# Editing a nanobody against translation initiation factor IF-1

The target is IF-1, a small protein that helps ribosomes begin translation. All structures and outcomes here come from computer predictions, not from experiments.

Target sequence: MVKDEKSKTLFEVEGAVTALLPAAEFRVKLDNEHEIICHVSGKVRRSKIRIIIGDRVLVEMSIYDRNAKKGRIIRRLKGTSDRTISK

Starting nanobody: EVQLVESGGGLVQAGGSLRLSCVASGITVSEVPLAWYRQPPGNERDWVATIVAVFRIYADSVKGRFTVSRDNAKNTLYLQMNSLEPEDTATYYCWDYDNKIWGQGTLVTVSS

Predicted starting complex, target first:
């Protein structure tokens, strides 16, 4: 039975960044009011997008992670702040 | 023994609403990740919605129309389906991620 990739085991949730933390981590308050700690995905880092407090982000989580307290920011969402900081 | 029993399917006109139930035994619905899937006639089983802890997530095709929820006292998972379309016609199944168990399914037919 090779339907595991068709089973939804990773899911994406939206939230807003509420704090910048050491070691390139971010506190994100999800739309359901829960807070999680996130790292930025390599894809987002290569996009040269700076993430700041107040940005809306798309976070990937695993349903198998029993700690469900950590996520991976995979995208900064448009419509909250669309700024590219060039310095 | 873990069992999932779906009910609430039936024939409904487009634009209508229907609530599906999935009664669980052998697990506590508040403690395990659960999902709804559907299998349209002649097609593969498609993911519809997942509930895990406080998160409720939906396939794009059903966002804004379907709502997944739990009633812990009745150990039951629900799927509220609003603004139904003919393409929502399918057999709907609940899925237990931990035990890898499907329910028997409940048929939903949406007529135009």
């Amino acid at each position: 039975m090779v339907k595991d990739e068709k089973s939804k085991t990773l899911f994406e949730v939206e939230g807003a960044v509420t704090a910048l933390l050491p070691a390139a981590e971010f506190r994100v308050k999800l739309d359901n009011e829960h807070e999680i700690i996130c790292h930025v995905s390599g894809k987002v880092r290569r996009s040269k997008i700076r993430i700041i407090i107040g940005d809306r982000v798309l976070v990937e989580m695993s349903i198998y992670d029993r700690n469900a307290k950590k996520g991976r920011i995979i995208r900064r969402l448009k419509g909250t702040s669309d700024r590219t900081i060039s310095k | 023994e873990v069992q999932l029993v779906e009910s609430g399917g039936g024939l409904v006109q487009a634009g209508g609403s229907l609530r599906l139930s999935c009664v669980a035994s052998g697990i506590t619905v508040s403690e395990v990740p659960l999902a709804w899937y559907r299998q349209p006639p002649g097609n593969e089983r498609d993911w519809v919605a997942t509930i895990v802890a406080v998160f409720r997530i939906y396939a794009d095709s059903v966002k804004g129309r379907f709502t997944v929820s739990r009633d812990n006292a009745k150990n039951t998972l629900y799927l509220q389906m609003n603004s139904l379309e003919p393409e929502d016609t399918a057999t709907y199944y609940c899925w237990d991620y931990d035990n890898k168990i499907w329910g028997q399914g409940t048929l939903v037919t949406v007529s135009s």

Residues are numbered sequentially along each chain, not by an antibody scheme.

The nanobody starts with CDR2 resting on the target's strands and nearby loops. Its V52, F55 and I57 gather around target F11, with F55 extending to target V13, L30, N32 and M61. Binder V54 lies against target H34 and makes a backbone hydrogen bond to target N32.

Binder P33, V52 and Y97 meet at target I63. Framework Y37 and CDR3's Y97 hydrogen-bond to the backbone of target K8, while framework W47 leans on that lysine. Binder D98 forms a salt bridge with target R66.

Each mutant is built from, and compared with, the best design so far, called the template.

## 1. V54->Q

With V54->Q in place, predicted binding is about the same as for the template. Glutamine still rests on target H34, though the backbone hydrogen bond to target N32 goes. The longer, polar side chain finds no new partner, and the template stays.

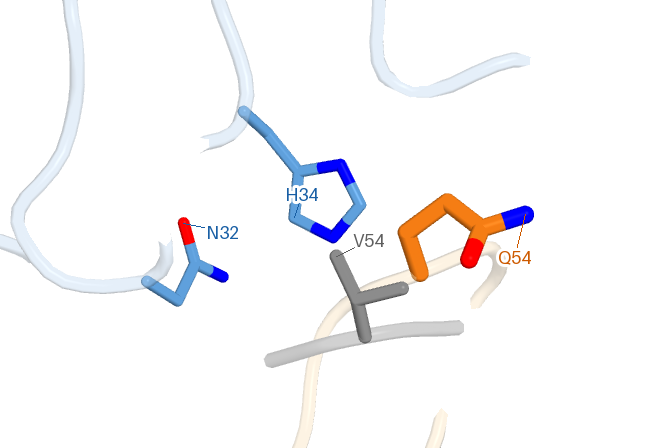
V54->Q beside target N32 and H34, with the old side chain gray, the new one orange and target residues blue. In every panel, a dashed line is a polar contact in that particular model; a bond that most other predictions lack is treated as absent in the text.

## 2. I57->K

The edit I57->K undermines the predicted interaction. Isoleucine lay against the ring of target F11, whereas the lysine mutant cannot be placed reliably on the target. A charged group may suit this oily patch poorly, but no dependable contacts are available to confirm that. The edit is dropped.

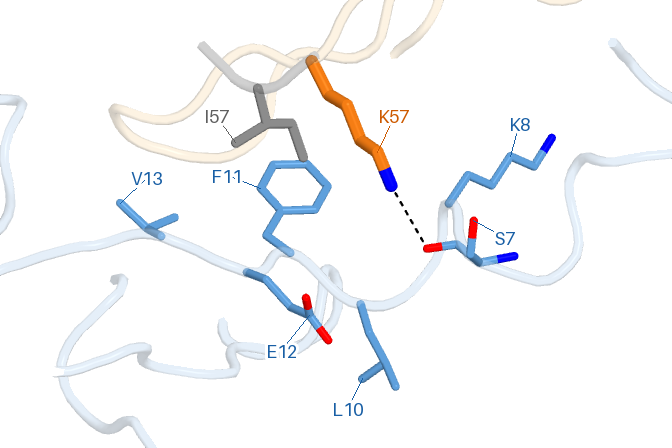
I57->K with target S7, K8, L10, F11, E12 and V13.

## 3. I57->W

With I57->W, the binder is predicted to hold the target more firmly. Tryptophan keeps the contact with target F11 and adds a hydrogen bond to the backbone of target E12. Its indole offers both a broad nonpolar face and an NH donor, a plausible match for an exposed strand.

Around it, binder W47 and T50 take over from V52 and F55 on target F11, and V52 reaches target R66. This mutant becomes the template.

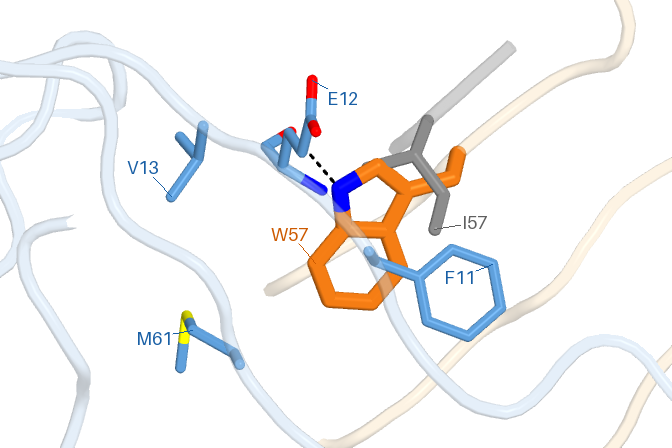
I57->W with target F11, E12, V13 and M61.

## 4. P33->A, V52->I and V54->W

With P33->A, V52->I and V54->W in place, predicted binding is far stronger than for the template. Binder A33 and I52 touch target I63 and R66, as their predecessors did.

The conspicuous change is at binder position 54. Valine touched only target H34, but tryptophan spreads across target L30, H34, I36, M61 and R66. Its backbone hydrogen-bonds to target N32, and it also bonds to the backbone of target R66. Binder W57 gains target V13 and M61, while F55 gives up M61.

Filling this largely hydrophobic hollow is a likely source of the gain, although the edits are not tested separately. All three carry forward.

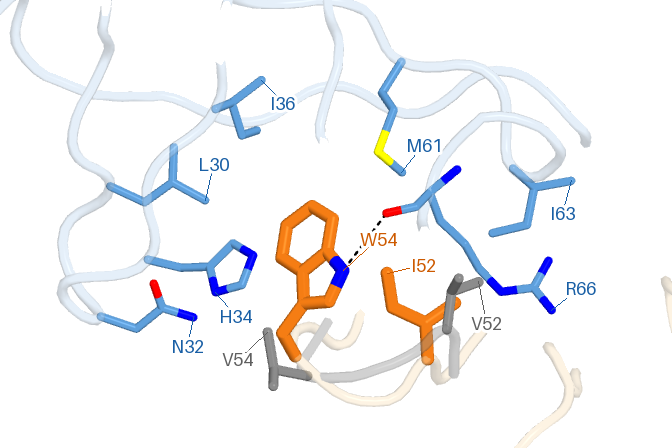
V54->W and V52->I with target L30, N32, H34, I36, M61, I63 and R66.

## 5. L34->M

L34->M leaves the predicted interaction essentially undisturbed. Neither side chain at this CDR1 position makes lasting contact with the target, so trading one hydrophobic residue for another seems to matter little. The template keeps leucine.

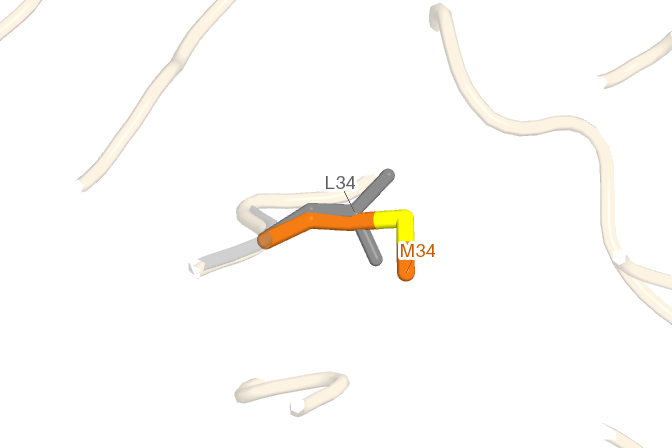
L34->M, with no target residue near enough to draw.

## 6. D98->R

With D98->R, the binder's predicted hold is far weaker. The salt bridge to target R66 gives way to two positive charges side by side, and binder A33 and I52 lose touch with that arginine. Binder Y37 also leaves target S7, though F55 regains target M61. Repulsion where there was attraction is the natural explanation, and D98 stays.

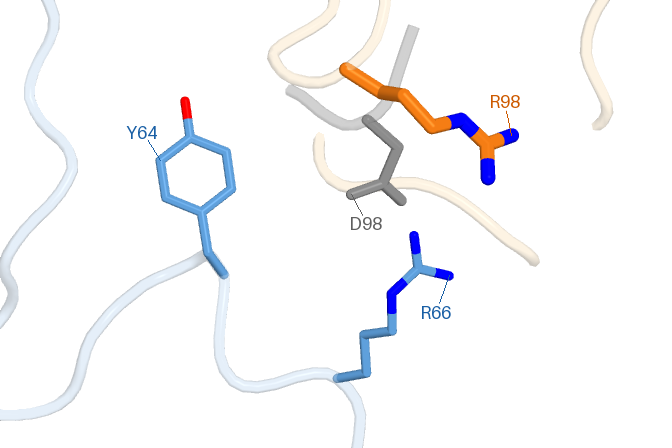
D98->R with target Y64 and R66.

## 7. E31->W, I52->L and W54->T

With E31->W, I52->L and W54->T in place, modelled binding is much weaker than for the template. Binder position 31 still only grazes target R66, and leucine keeps isoleucine's partners. Threonine, however, abandons the hollow and the hydrogen bonds of W54, merely brushing target N32. That emptied space is the leading suspect, though the other edits may contribute. None is kept.

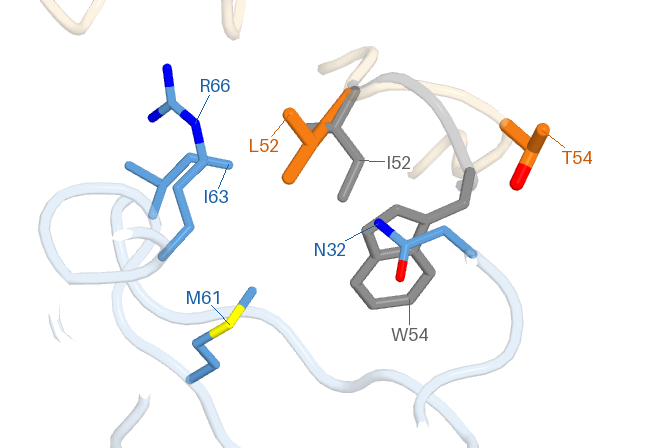
W54->T and I52->L with target N32, M61, I63 and R66, the old binder overlaid on the new pose.

## 8. F55->W

F55->W severely undermines the predicted interaction. The larger ring touches the same target residues, V13, L30 and N32, but its neighbours shift. Binder W54 trades packing on target L30 for N32, A33 loses target R66, and Y37 loses target S7. The extra bulk may crowd an already fitted surface. Phenylalanine stays.

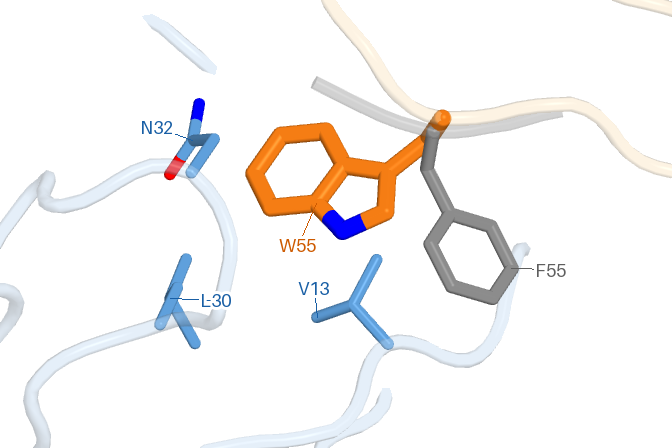
F55->W with target V13, L30 and N32, the old binder overlaid on the new pose.

## 9. T50->I

With T50->I, the binder is expected to hold the target far less firmly. Both side chains rest on target F11, so the local contact says little. Farther along CDR2, W54 loses target L30 and M61 and its hydrogen bond to target N32, while F55 picks up M61. The bigger side chain may nudge the loop out of position, and the edit is discarded.

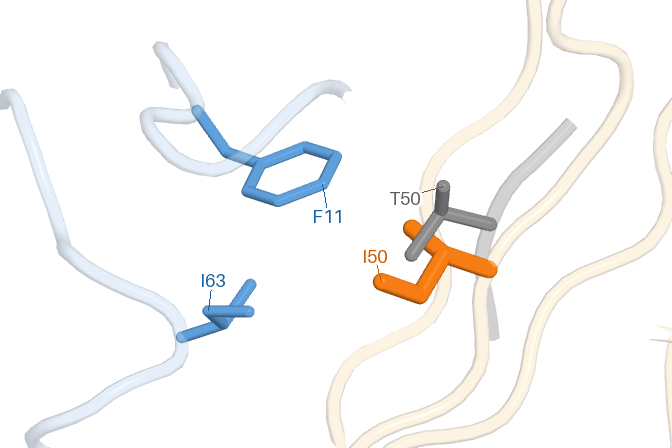
T50->I with target F11 and I63.

## 10. V32->I, Y97->E and D98->E

With V32->I, Y97->E and D98->E in place, predicted binding falls far below the template's. Binder position 32 remains marginal, and E98 preserves the salt bridge to target R66.

Binder E97 hydrogen-bonds to target S7 and Y64, but lacks tyrosine's contact with target F11 and its bond to the target K8 backbone. Binder W54 also loses target L30 and its bond to target N32. The new polar contacts apparently do not compensate, though no single edit can be blamed. The template stands.

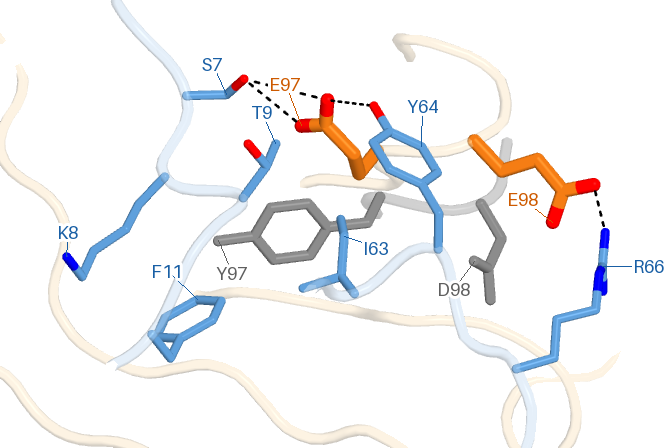
Y97->E and D98->E with target S7, K8, T9, F11, I63, Y64 and R66.

## 11. V32->P, D98->K and K100->I

Together, V32->P, D98->K and K100->I sharply undermine the predicted interaction. No trustworthy pose emerges. In the template, binder V32 skims target R66, D98 pairs with it, and K100 lies on target Y64. A positive charge at 98 echoes mutant 6, but proline could also distort CDR1. All three edits are dropped.

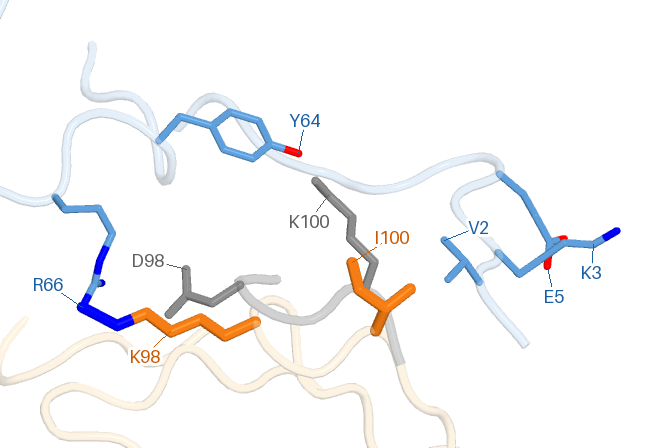
K100->I and D98->K with target V2, K3, E5, Y64 and R66.

## 12. W57->I

With W57->I, the modelled grip is far looser. The original isoleucine still covers target F11 and V13, but misses target M61 and has no side-chain donor for the target E12 backbone. Binder F55 moves onto M61, and W54 loses target L30. As in mutant 3, tryptophan appears to offer more than hydrophobicity alone, and it stays.

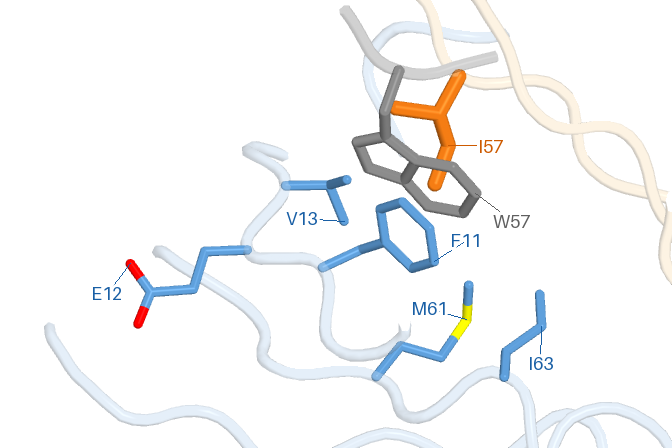
W57->I with target F11, E12, V13, M61 and I63.

## 13. F55->Y, W95->F and D98->G

With F55->Y, W95->F and D98->G in place, predicted binding is far weaker than for the template. Binder Y55 leaves target V13 and reaches target M61 and A68. Binder position 95 loses its faint contact with target S7, and glycine removes the salt bridge to target R66. The whole pose shifts, taking binder W54 off target L30 and M61. With several plausible causes tangled together, the template is unchanged.

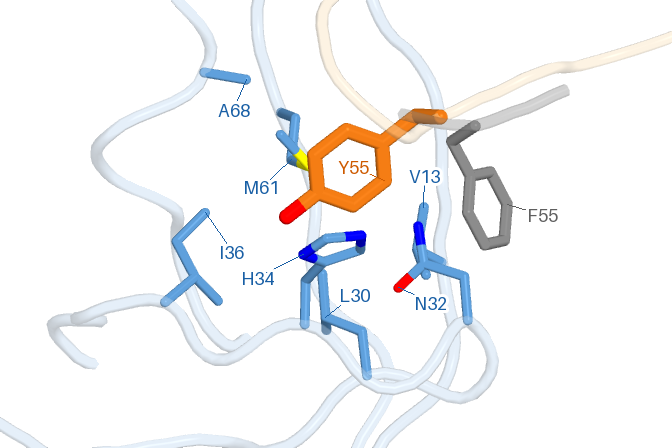
F55->Y with target V13, L30, N32, H34, I36, M61 and A68.

## 14. R56->E

R56->E reinforces the predicted interaction. Neither residue at this CDR2 position has a stable target partner, and the only new contact is between binder W54 and target K69, so contacts hardly explain the gain. Swapping a positive charge for a negative one may suit a site containing target K8, R66 and K69. This mutant becomes the template.

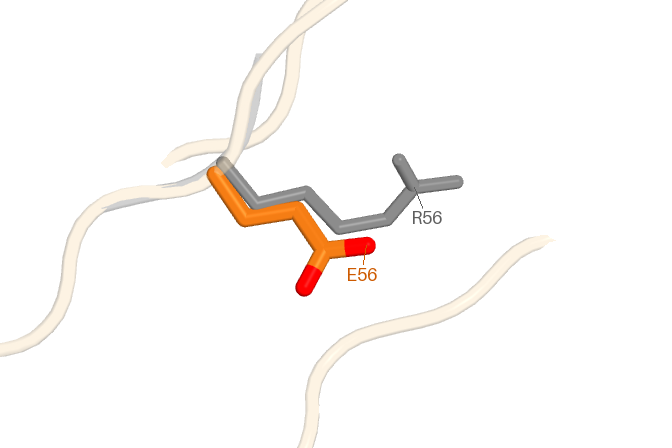
R56->E, with no target residue near enough to draw.

## 15. V32->T

With V32->T, the binder is predicted to hold the target about as firmly. Threonine resembles valine in shape and likewise only grazes target R66. Binder R45 and W102 now touch target V2, and the backbone of binder Y97 hydrogen-bonds to target Y64, without any evident benefit. The template keeps valine.

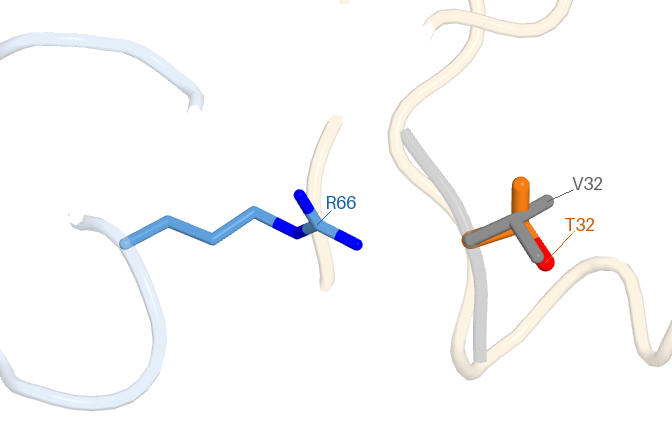
V32->T with target R66.

## 16. E31->L, T50->I and Y97->H

With E31->L, T50->I and Y97->H in place, computed binding is much weaker than for the template. Binder position 31 stays peripheral, and I50 still meets target F11. The shorter H97 keeps target I63 but loses F11 and the bond to the target K8 backbone. Since T50->I was costly alone, histidine's share is uncertain. Nothing carries forward.

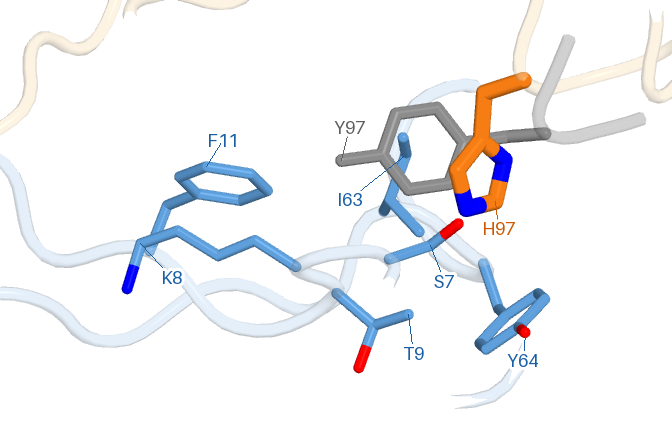
Y97->H with target S7, K8, T9, F11, I63 and Y64.

## 17. V32->D, W54->E and F55->S

V32->D, W54->E and F55->S together greatly undermine the predicted interaction, leaving no reliable pose. Besides charging a peripheral position, they replace the binder's rings over target V13, L30, I36 and M61 with smaller polar groups. Losing that hydrophobic cover probably matters, although the edits cannot be separated. The template remains.

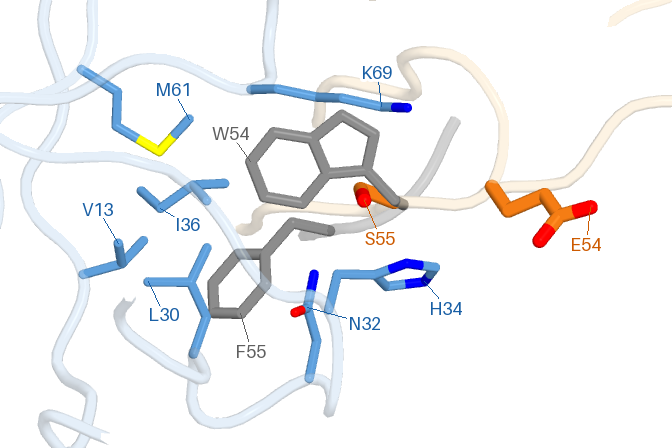
W54->E and F55->S with target V13, L30, N32, H34, I36, M61 and K69.

## 18. T50->L, W54->F and Y97->E

With T50->L, W54->F and Y97->E, the predicted hold is far weaker, and the binder's placement is uncertain. Leucine adds bulk at a position that met target F11. Phenylalanine lacks the indole NH that can bond to the target R66 backbone, and glutamate removes the ring that lay on target F11 and I63. Any of these could be responsible, and none is adopted.

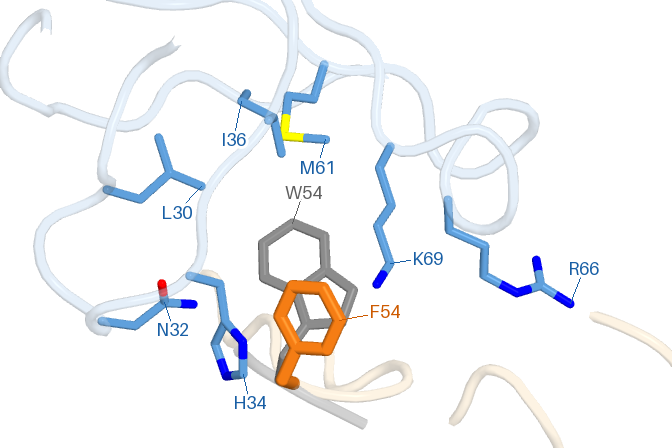
W54->F with target L30, N32, H34, I36, M61, R66 and K69.

## The resulting design

Mutant 14 is the best overall, carrying P33->A, V52->I, V54->W, R56->E and I57->W. It has a confidently modelled interface and is predicted to bind far better than the starting nanobody.

Final sequence: EVQLVESGGGLVQAGGSLRLSCVASGITVSEVALAWYRQPPGNERDWVATIIAWFEWYADSVKGRFTVSRDNAKNTLYLQMNSLEPEDTATYYCWDYDNKIWGQGTLVTVSS

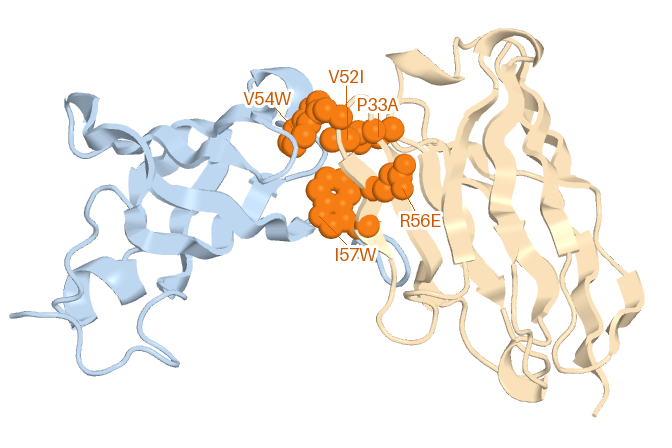
The whole final complex, with the target pale blue, the binder pale orange and side chains that differ from the start as orange spheres.

## What IF-1 wants from a binder

The predictions favor an aromatic CDR2 that covers hydrophobic surface while hydrogen-bonding to the target's backbone. Binder W57 does this along target F11, E12 and V13, with support from edits in both directions. Binder W54 fills the hollow around target L30, H34, I36 and M61, though its benefit is seen only alongside A33 and I52, which sit on target I63 and R66.

Beside those tryptophans, the preferred residues are phenylalanine at binder 55, over target V13 and L30, and a small threonine at binder 50, against target F11. Enlarging either brings a large predicted loss.

The predictions also favor an acid at binder 98, facing target R66, and glutamate over arginine at binder 56. Binder Y97 and the framework's Y37 and W47 hold the region around target K8, although Y97 is never edited alone and the other two are untested. Binder positions 32 and 34 tolerate the conservative single edits tried.

The changes to avoid, by these predictions, are positive charge at binder 57 or 98, extra bulk at 50 or 55, and combinations that strip the rings from 54, 55 or 97.